The target is arsenate reductase from Flavobacteriales.

Target sequence: MKFNHNIFLHNPRCRKSREAVEFLKFHNLNFETLLYMKDGLEINQLKEIIDKLNVNPIDLVRRQEKIWKENYISKKLSDNEIIDLLHKYSNLIKRPIFISNDKATIAIPPEEINKII

Starting minibinder: GETIESVYDEYGLDPAEYAQDLIERAMEELRARGEPVTEESVSRVARRMMAEIAEEYGYPLSPAEEEELEEVVRRLLRIILSQ

In silico complex, binder last:
Amino acid sequence: MKFNHNIFLHNPRCRKSREAVEFLKFHNLNFETLLYMKDGLEINQLKEIIDKLNVNPIDLVRRQEKIWKENYISKKLSDNEIIDLLHKYSNLIKRPIFISNDKATIAIPPEEINKII
Amino acid sequence: GETIESVYDEYGLDPAEYAQDLIERAMEELRARGEPVTEESVSRVARRMMAEIAEEYGYPLSPAEEEELEEVVRRLLRIILSQ
Repeated sequence: MKFNHNIFLHNPRCRKSREAVEFLKFHNLNFETLLYMKDGLEINQLKEIIDKLNVNPIDLVRRQEKIWKENYISKKLSDNEIIDLLHKYSNLIKRPIFISNDKATIAIPPEEINKII
Repeated sequence: GETIESVYDEYGLDPAEYAQDLIERAMEELRARGEPVTEESVSRVARRMMAEIAEEYGYPLSPAEEEELEEVVRRLLRIILSQ
């Protein structure tokens, strides 16, 4: 999938992701849903997302996840190594993420979406 | 005794957060309908909600994932109902 429109990266098993979807629907926003936990994200897609969020790769990591705490919390990792982990373990990616063309946001609260549309 | 935090530590955020969300929504539905909130009734409603999400998105849990999630629901629910 190319990120040249409105895209919501959805984890339907996550309450905050479902709240963001409800916000999008309530406001009649057009968007495409990407089930990234099912379909995965490619390395180039992750780099594009990080660039649009304007963050460092480490800032996208859900650091409380068991795999991170047990294996990576004490390691010095390069940006590319962190991106490789986010590619390998989609549950490490902070959520929910909404993309609008050249910008992205973590939609917590969902009203953050308004800042980039 | 077992705590919500210890279950989270054992299983990780994804199954535990999902299980807790399912429990809370199931309890809310049962209370709104005036039905008893018990281990059996909450589990039954939670299973229905899991199936609805899986069907809506074409994204079912694998048998192993489902077994794990049901165990997490059971353990968290016992703690929640004992409070």

All structures and effects described here are predictions from a model, and none has been checked by experiment.

## A shorter side chain at 61

What does L61->V do in the binder's loop after helix 3? The candidate is predicted to bind more weakly than the starting design. Leucine rests against the target's R13, which the shorter valine hardly reaches. The binder's nearby Y59 also loses its hydrogen bonds to target R13 and M37, so leucine may help hold this loop in place.

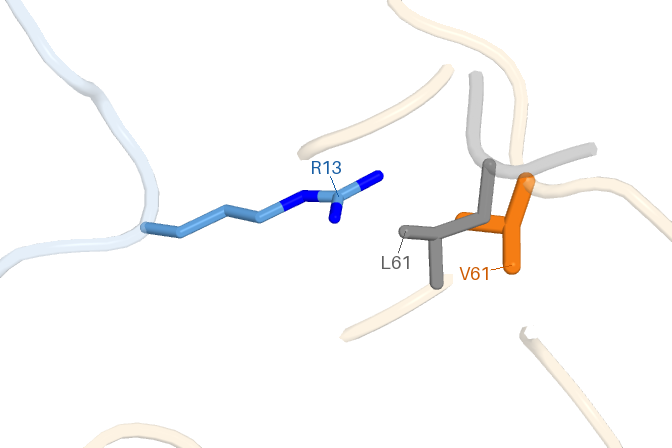
L61->V beside target R13, with the old side chain in gray, the new one in orange and target residues in blue. Throughout, dashed lines are the polar contacts of just the one model drawn; only those that persist from model to model count as bonds in the text.

## Positions 13, 57 and 61

What if L61->V is joined by L13->E in helix 2 and Y57->F in helix 3? This candidate comes out behind in the prediction. Binder E13 gains a salt bridge to target R62, but the binder's D14 loses its own, and the new charge sits near the target's negative E65. Without a hydroxyl, F57 keeps its packing on target P12 and L35 but gives up the hydrogen bond to H10. Since L61->V already hurts alone, the effect of the other two is unclear.

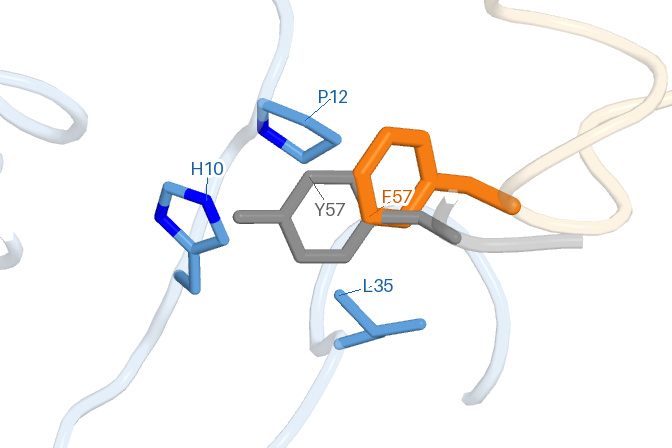
Y57->F with target H10, P12 and L35.

## Three acids on helix 2

How does the binder respond to D14->N, E17->S and E24->D? It is predicted to bind far more weakly. In the parent, still the starting design, D14 and E17 both form salt bridges with target R62 and R95. Neutral N14 manages only hydrogen bonds to them, and S17 makes no lasting contact. The shortened D24 loses the salt bridge to target R15. Together, the results suggest that these arginines want negative partners long enough to reach them.

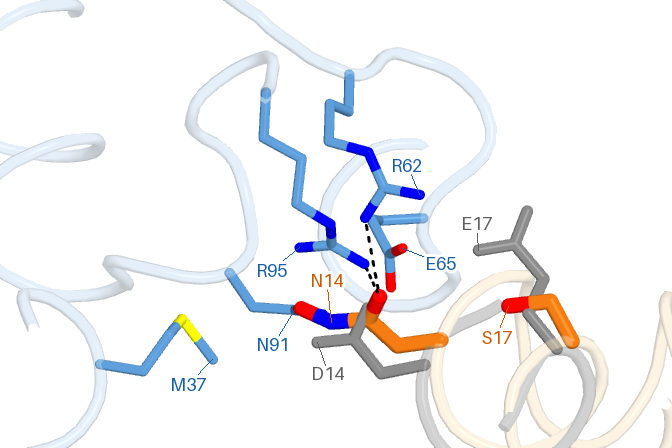
D14->N and E17->S near target R62, E65 and R95.

## A change on each helix

What happens with E10->R, D14->E and I53->L, on helices 1, 2 and 3? The candidate comes out ahead in the prediction and becomes the parent. The longer E14 gives up target R62 but keeps the R95 salt bridge and adds hydrogen bonds to N11 and E65, the latter through backbone. Binder L53 extends its packing from target P12 to R13. Despite the reversed charge, binder R10 makes the same backbone hydrogen bond to target K66. No single mutation can be given the credit.

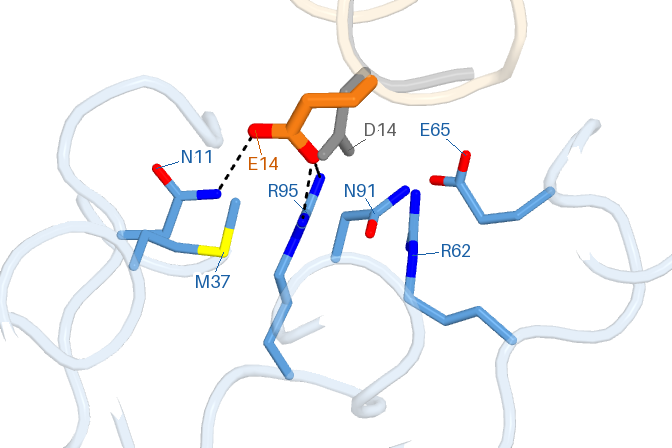
D14->E among target N11, R62, E65 and R95.

## Two glutamines and an isoleucine

How do E17->Q and R25->Q in helix 2 fare alongside G58->I in the loop? Predicted binding is much weaker. Binder Q17 loses both salt bridges, to target R62 and R95. Q25 replaces a likely repulsion from target R18 with a hydrogen bond, and I58 keeps the backbone bond to target K38. However, the whole binder shifts, and its D21 loses the salt bridge to target R15. Neutralizing position 17 is a plausible cause, though it is not tested alone.

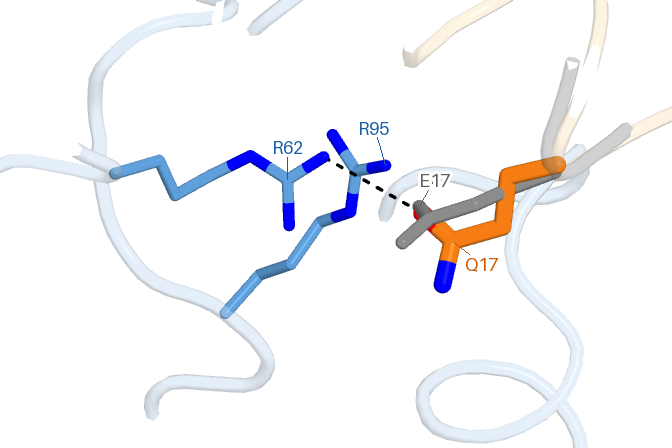
E17->Q with target R62 and R95.

## The binder's loops

What comes of G12->Q, just before helix 2, with Y59->N and L61->R after helix 3? The prediction puts this candidate behind the parent. Binder Q12 gains contact with target K66, but the small N59 loses the tyrosine's packing against target R13, M37 and K38. Binder R61 still lies against target R13, now placing two positive charges together. Lost packing and repulsion could both contribute.

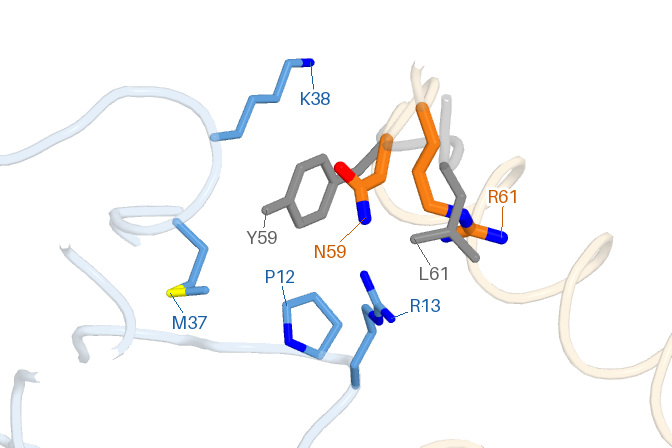
Y59->N and L61->R near target P12, R13, M37 and K38.

## Serine at 14

What is the effect of E14->S alone in helix 2? The candidate is predicted to bind far more weakly, and the model cannot place it on the target with confidence. Serine is short and uncharged, so it presumably cannot replace glutamate's salt bridge to target R95 or its reach toward N11.

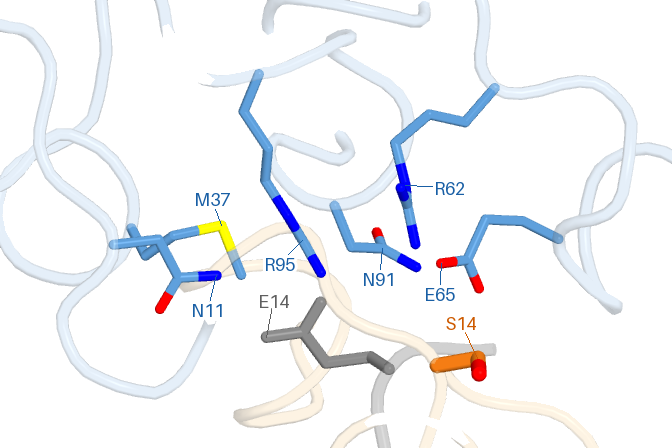
E14->S laid onto the parent's pose, near target N11, E65 and R95.

## Aspartate at 18

What about Y18->D, also in helix 2? It falls far behind in the prediction, with no reliable binding position. The parent's tyrosine lies against target R13. An acid might seem a natural partner for arginine, but this site appears to need the broad surface of the ring. Without a trustworthy structure, that remains an inference.

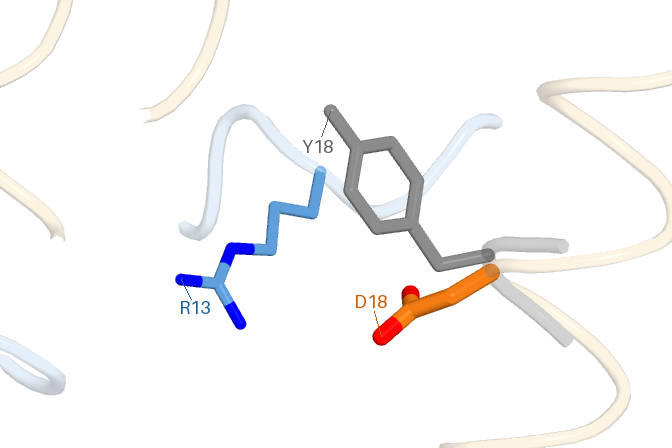
Y18->D beside target R13.

## Positions 10, 14 and 25

Where do R10->Q, E14->Q and R25->W, in the first two helices, leave the binder? Its predicted binding is far weaker. Q14 resembles glutamate in shape but has no charge, and it trades the bonds to target N11, E65 and R95 for simple contact with N91. Binder Q10 only grazes target K66, while W25 settles against target R18. The binder's D9 and D21 also lose salt bridges, to target K69 and R15, so the damage is widely spread.

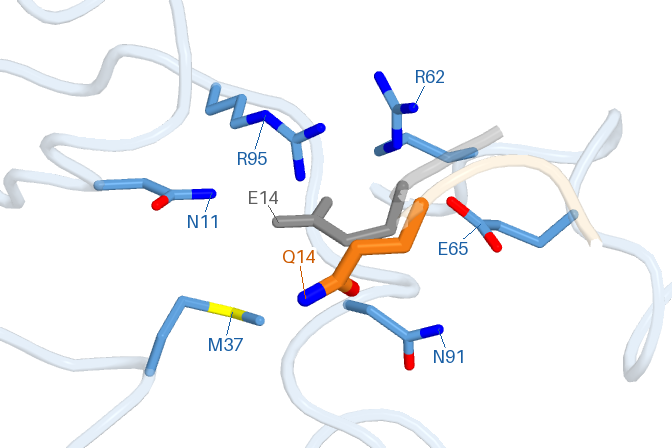
E14->Q among target N11, E65, N91 and R95.

## Tyrosine at 13

How does L13->Y, at the start of helix 2, compare with the parent? It is predicted to bind more tightly, making it the new parent. Leucine lies against target Q64 and E65, and tyrosine keeps the packing on Q64. A ring with a polar tip may suit this polar patch better, but the contacts offer no clear explanation.

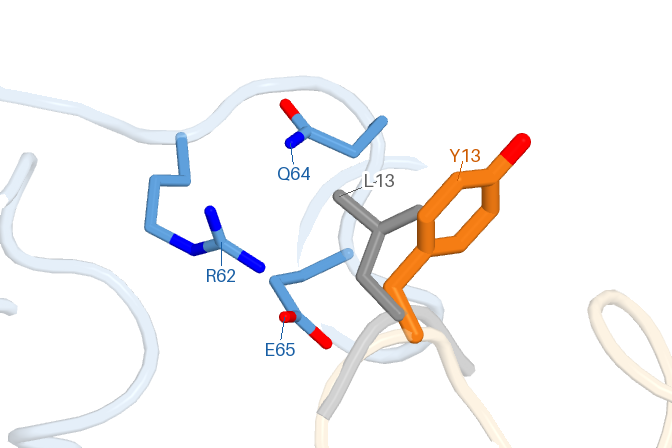
L13->Y near target R62, Q64 and E65.

## Positions 13, 14 and 59

What follows from Y13->K and E14->V in helix 2, plus Y59->W in the loop? The candidate comes out far behind in the prediction. Binder K13 brings a positive charge near target R62. V14 touches target E65 and N91 but cannot form the R95 salt bridge. Binder W59 covers the same target residues as tyrosine, namely P12, R13, M37 and K38. The contacts cast more suspicion on helix 2, although this candidate cannot separate the three mutations.

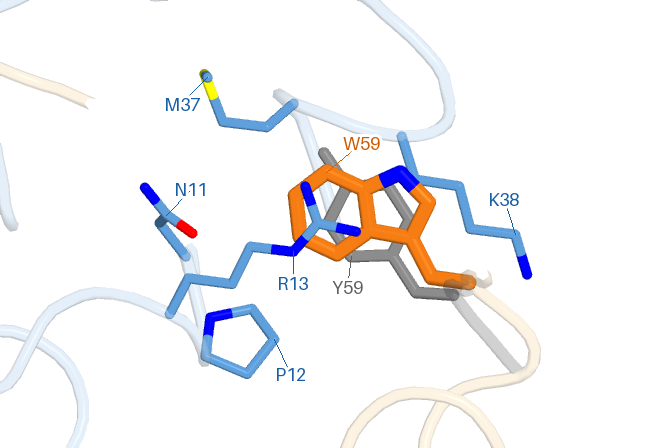
Y59->W with target P12, R13, M37 and K38.

## Proline at 58

What does G58->P do to the loop after helix 3? The prediction is for weaker binding. Glycine's backbone hydrogen bond to target K38 disappears, as does the bond from binder Y57 to target H10. Isoleucine kept the K38 bond earlier, which suggests that the trouble lies in how proline restricts the backbone.

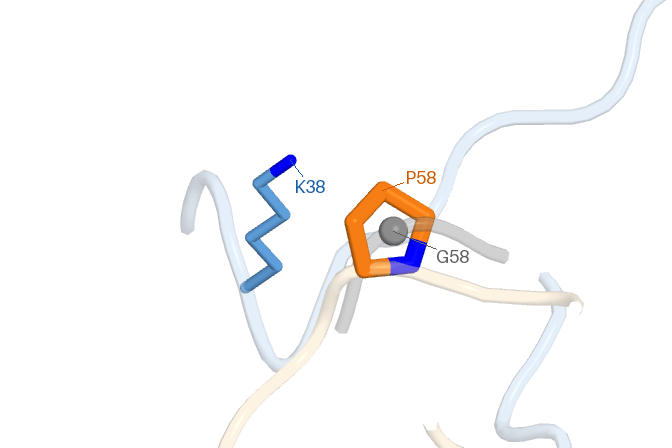
G58->P beside target K38.

## Arginine at 14

How does helix 2 take E14->R? The binder is predicted to bind much more weakly, and its placement becomes uncertain. The parent's glutamate sits near the target's negative E65, which might seem to invite a positive residue. But it also pairs with target R95, which arginine would be expected to repel. Together with the serine result, this suggests that the salt bridge outweighs any cost of being near E65.

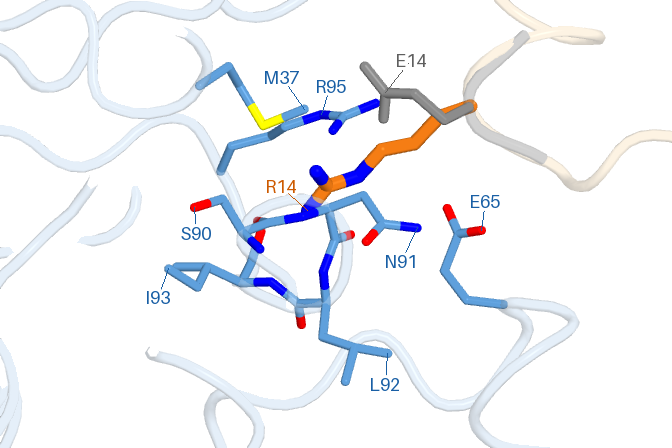
E14->R laid onto the parent's pose, near target M37, E65, N91 and R95.

## Tryptophan at 59

What does the loop mutation Y59->W do by itself? It comes out ahead in the prediction and is carried forward. Tryptophan loses tyrosine's hydrogen bond to the backbone of target M37, but keeps the backbone bond to R13 and the packing on P12, R13, M37 and K38. Binder Y57 gains a backbone bond to target K38, and the larger ring may fill the site better. The earlier setback involving W59 therefore probably came from Y13->K, E14->V or both.

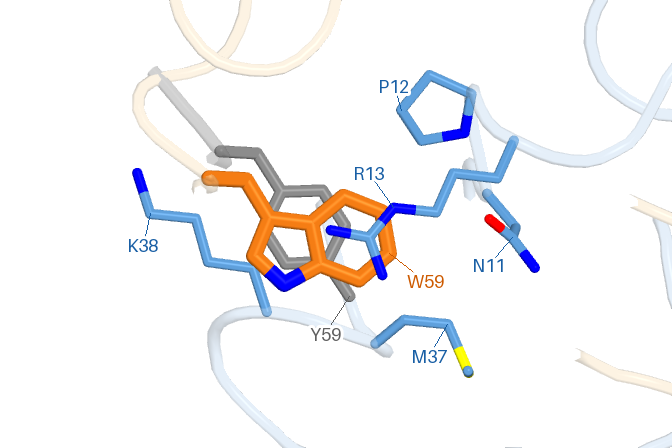
Y59->W among target N11, P12, R13, M37 and K38.

## Glutamate at 21

Does the extra carbon of D21->E matter in helix 2? It does, as the candidate is predicted to bind more weakly. Aspartate forms salt bridges with both target R15 and R18. Glutamate keeps the one to R18, but only lies along R15 and hydrogen bonds to its backbone. The shorter acid seems better sized to serve both arginines.

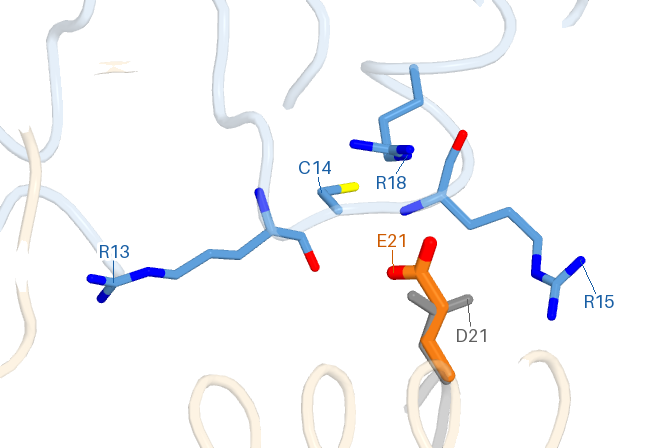
D21->E with target R15 and R18.

## Phenylalanine at 13

What happens when Y13->F removes the hydroxyl from this helix 2 ring? The candidate comes out behind in the prediction. Phenylalanine rests on target Q64 and E65, but the parent's backbone hydrogen bond to E65 is gone. The binder's neighboring E14 also loses its contacts with target N11 and M37. The hydroxyl has no identified partner, so it may act indirectly, through how this end of the helix sits.

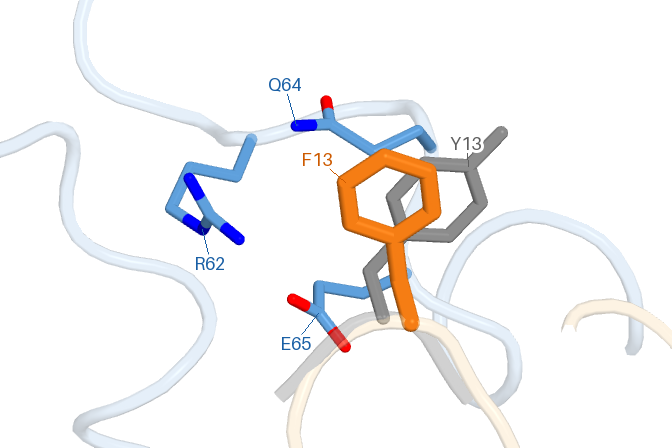
Y13->F near target R62, Q64 and E65.

## What this target wants

The best design carries E10->R, L13->Y, D14->E, I53->L and Y59->W. It is predicted to bind far more tightly than the starting design, with a confidently modelled interface.

Final sequence: GETIESVYDRYGYEPAEYAQDLIERAMEELRARGEPVTEESVSRVARRMMAELAEEYGWPLSPAEEEELEEVVRRLLRIILSQ

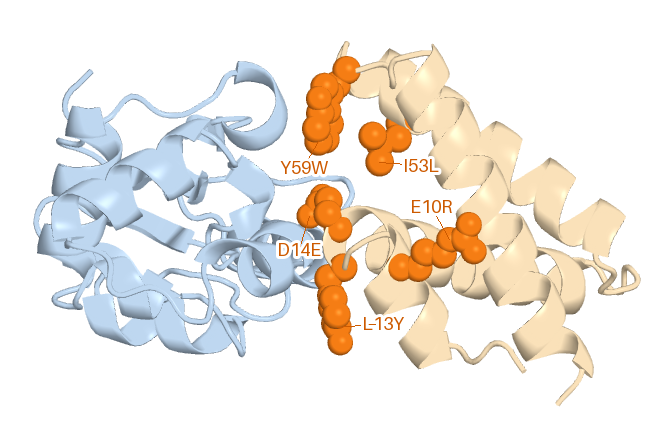
The final complex, with the target in pale blue, the binder in pale orange and the side chains that differ from the start as orange spheres.

The predictions favor a row of acids on binder helix 2 facing the target's arginines. Glutamate at 14 pairs with target R95, and aspartate at 21 with target R15 and R18. Glutamates at 17 (facing R62 and R95) and 24 (facing R15) also look worth keeping, though they were only changed alongside other mutations.

Around target P12 and R13, the predictions favor large side chains that pack well: tyrosine at binder position 18, tryptophan at 59 and leucine at 61. Tyrosine at 13, against target Q64, does better than leucine or phenylalanine. Arginine at 10 and leucine at 53 belong to a favorable combination, but their individual value is unknown.

The changes to avoid, by these predictions, are removing or reversing the charge at 14, lengthening the acid at 21, replacing the ring at 18 with aspartate, shortening 61 and putting proline at 58.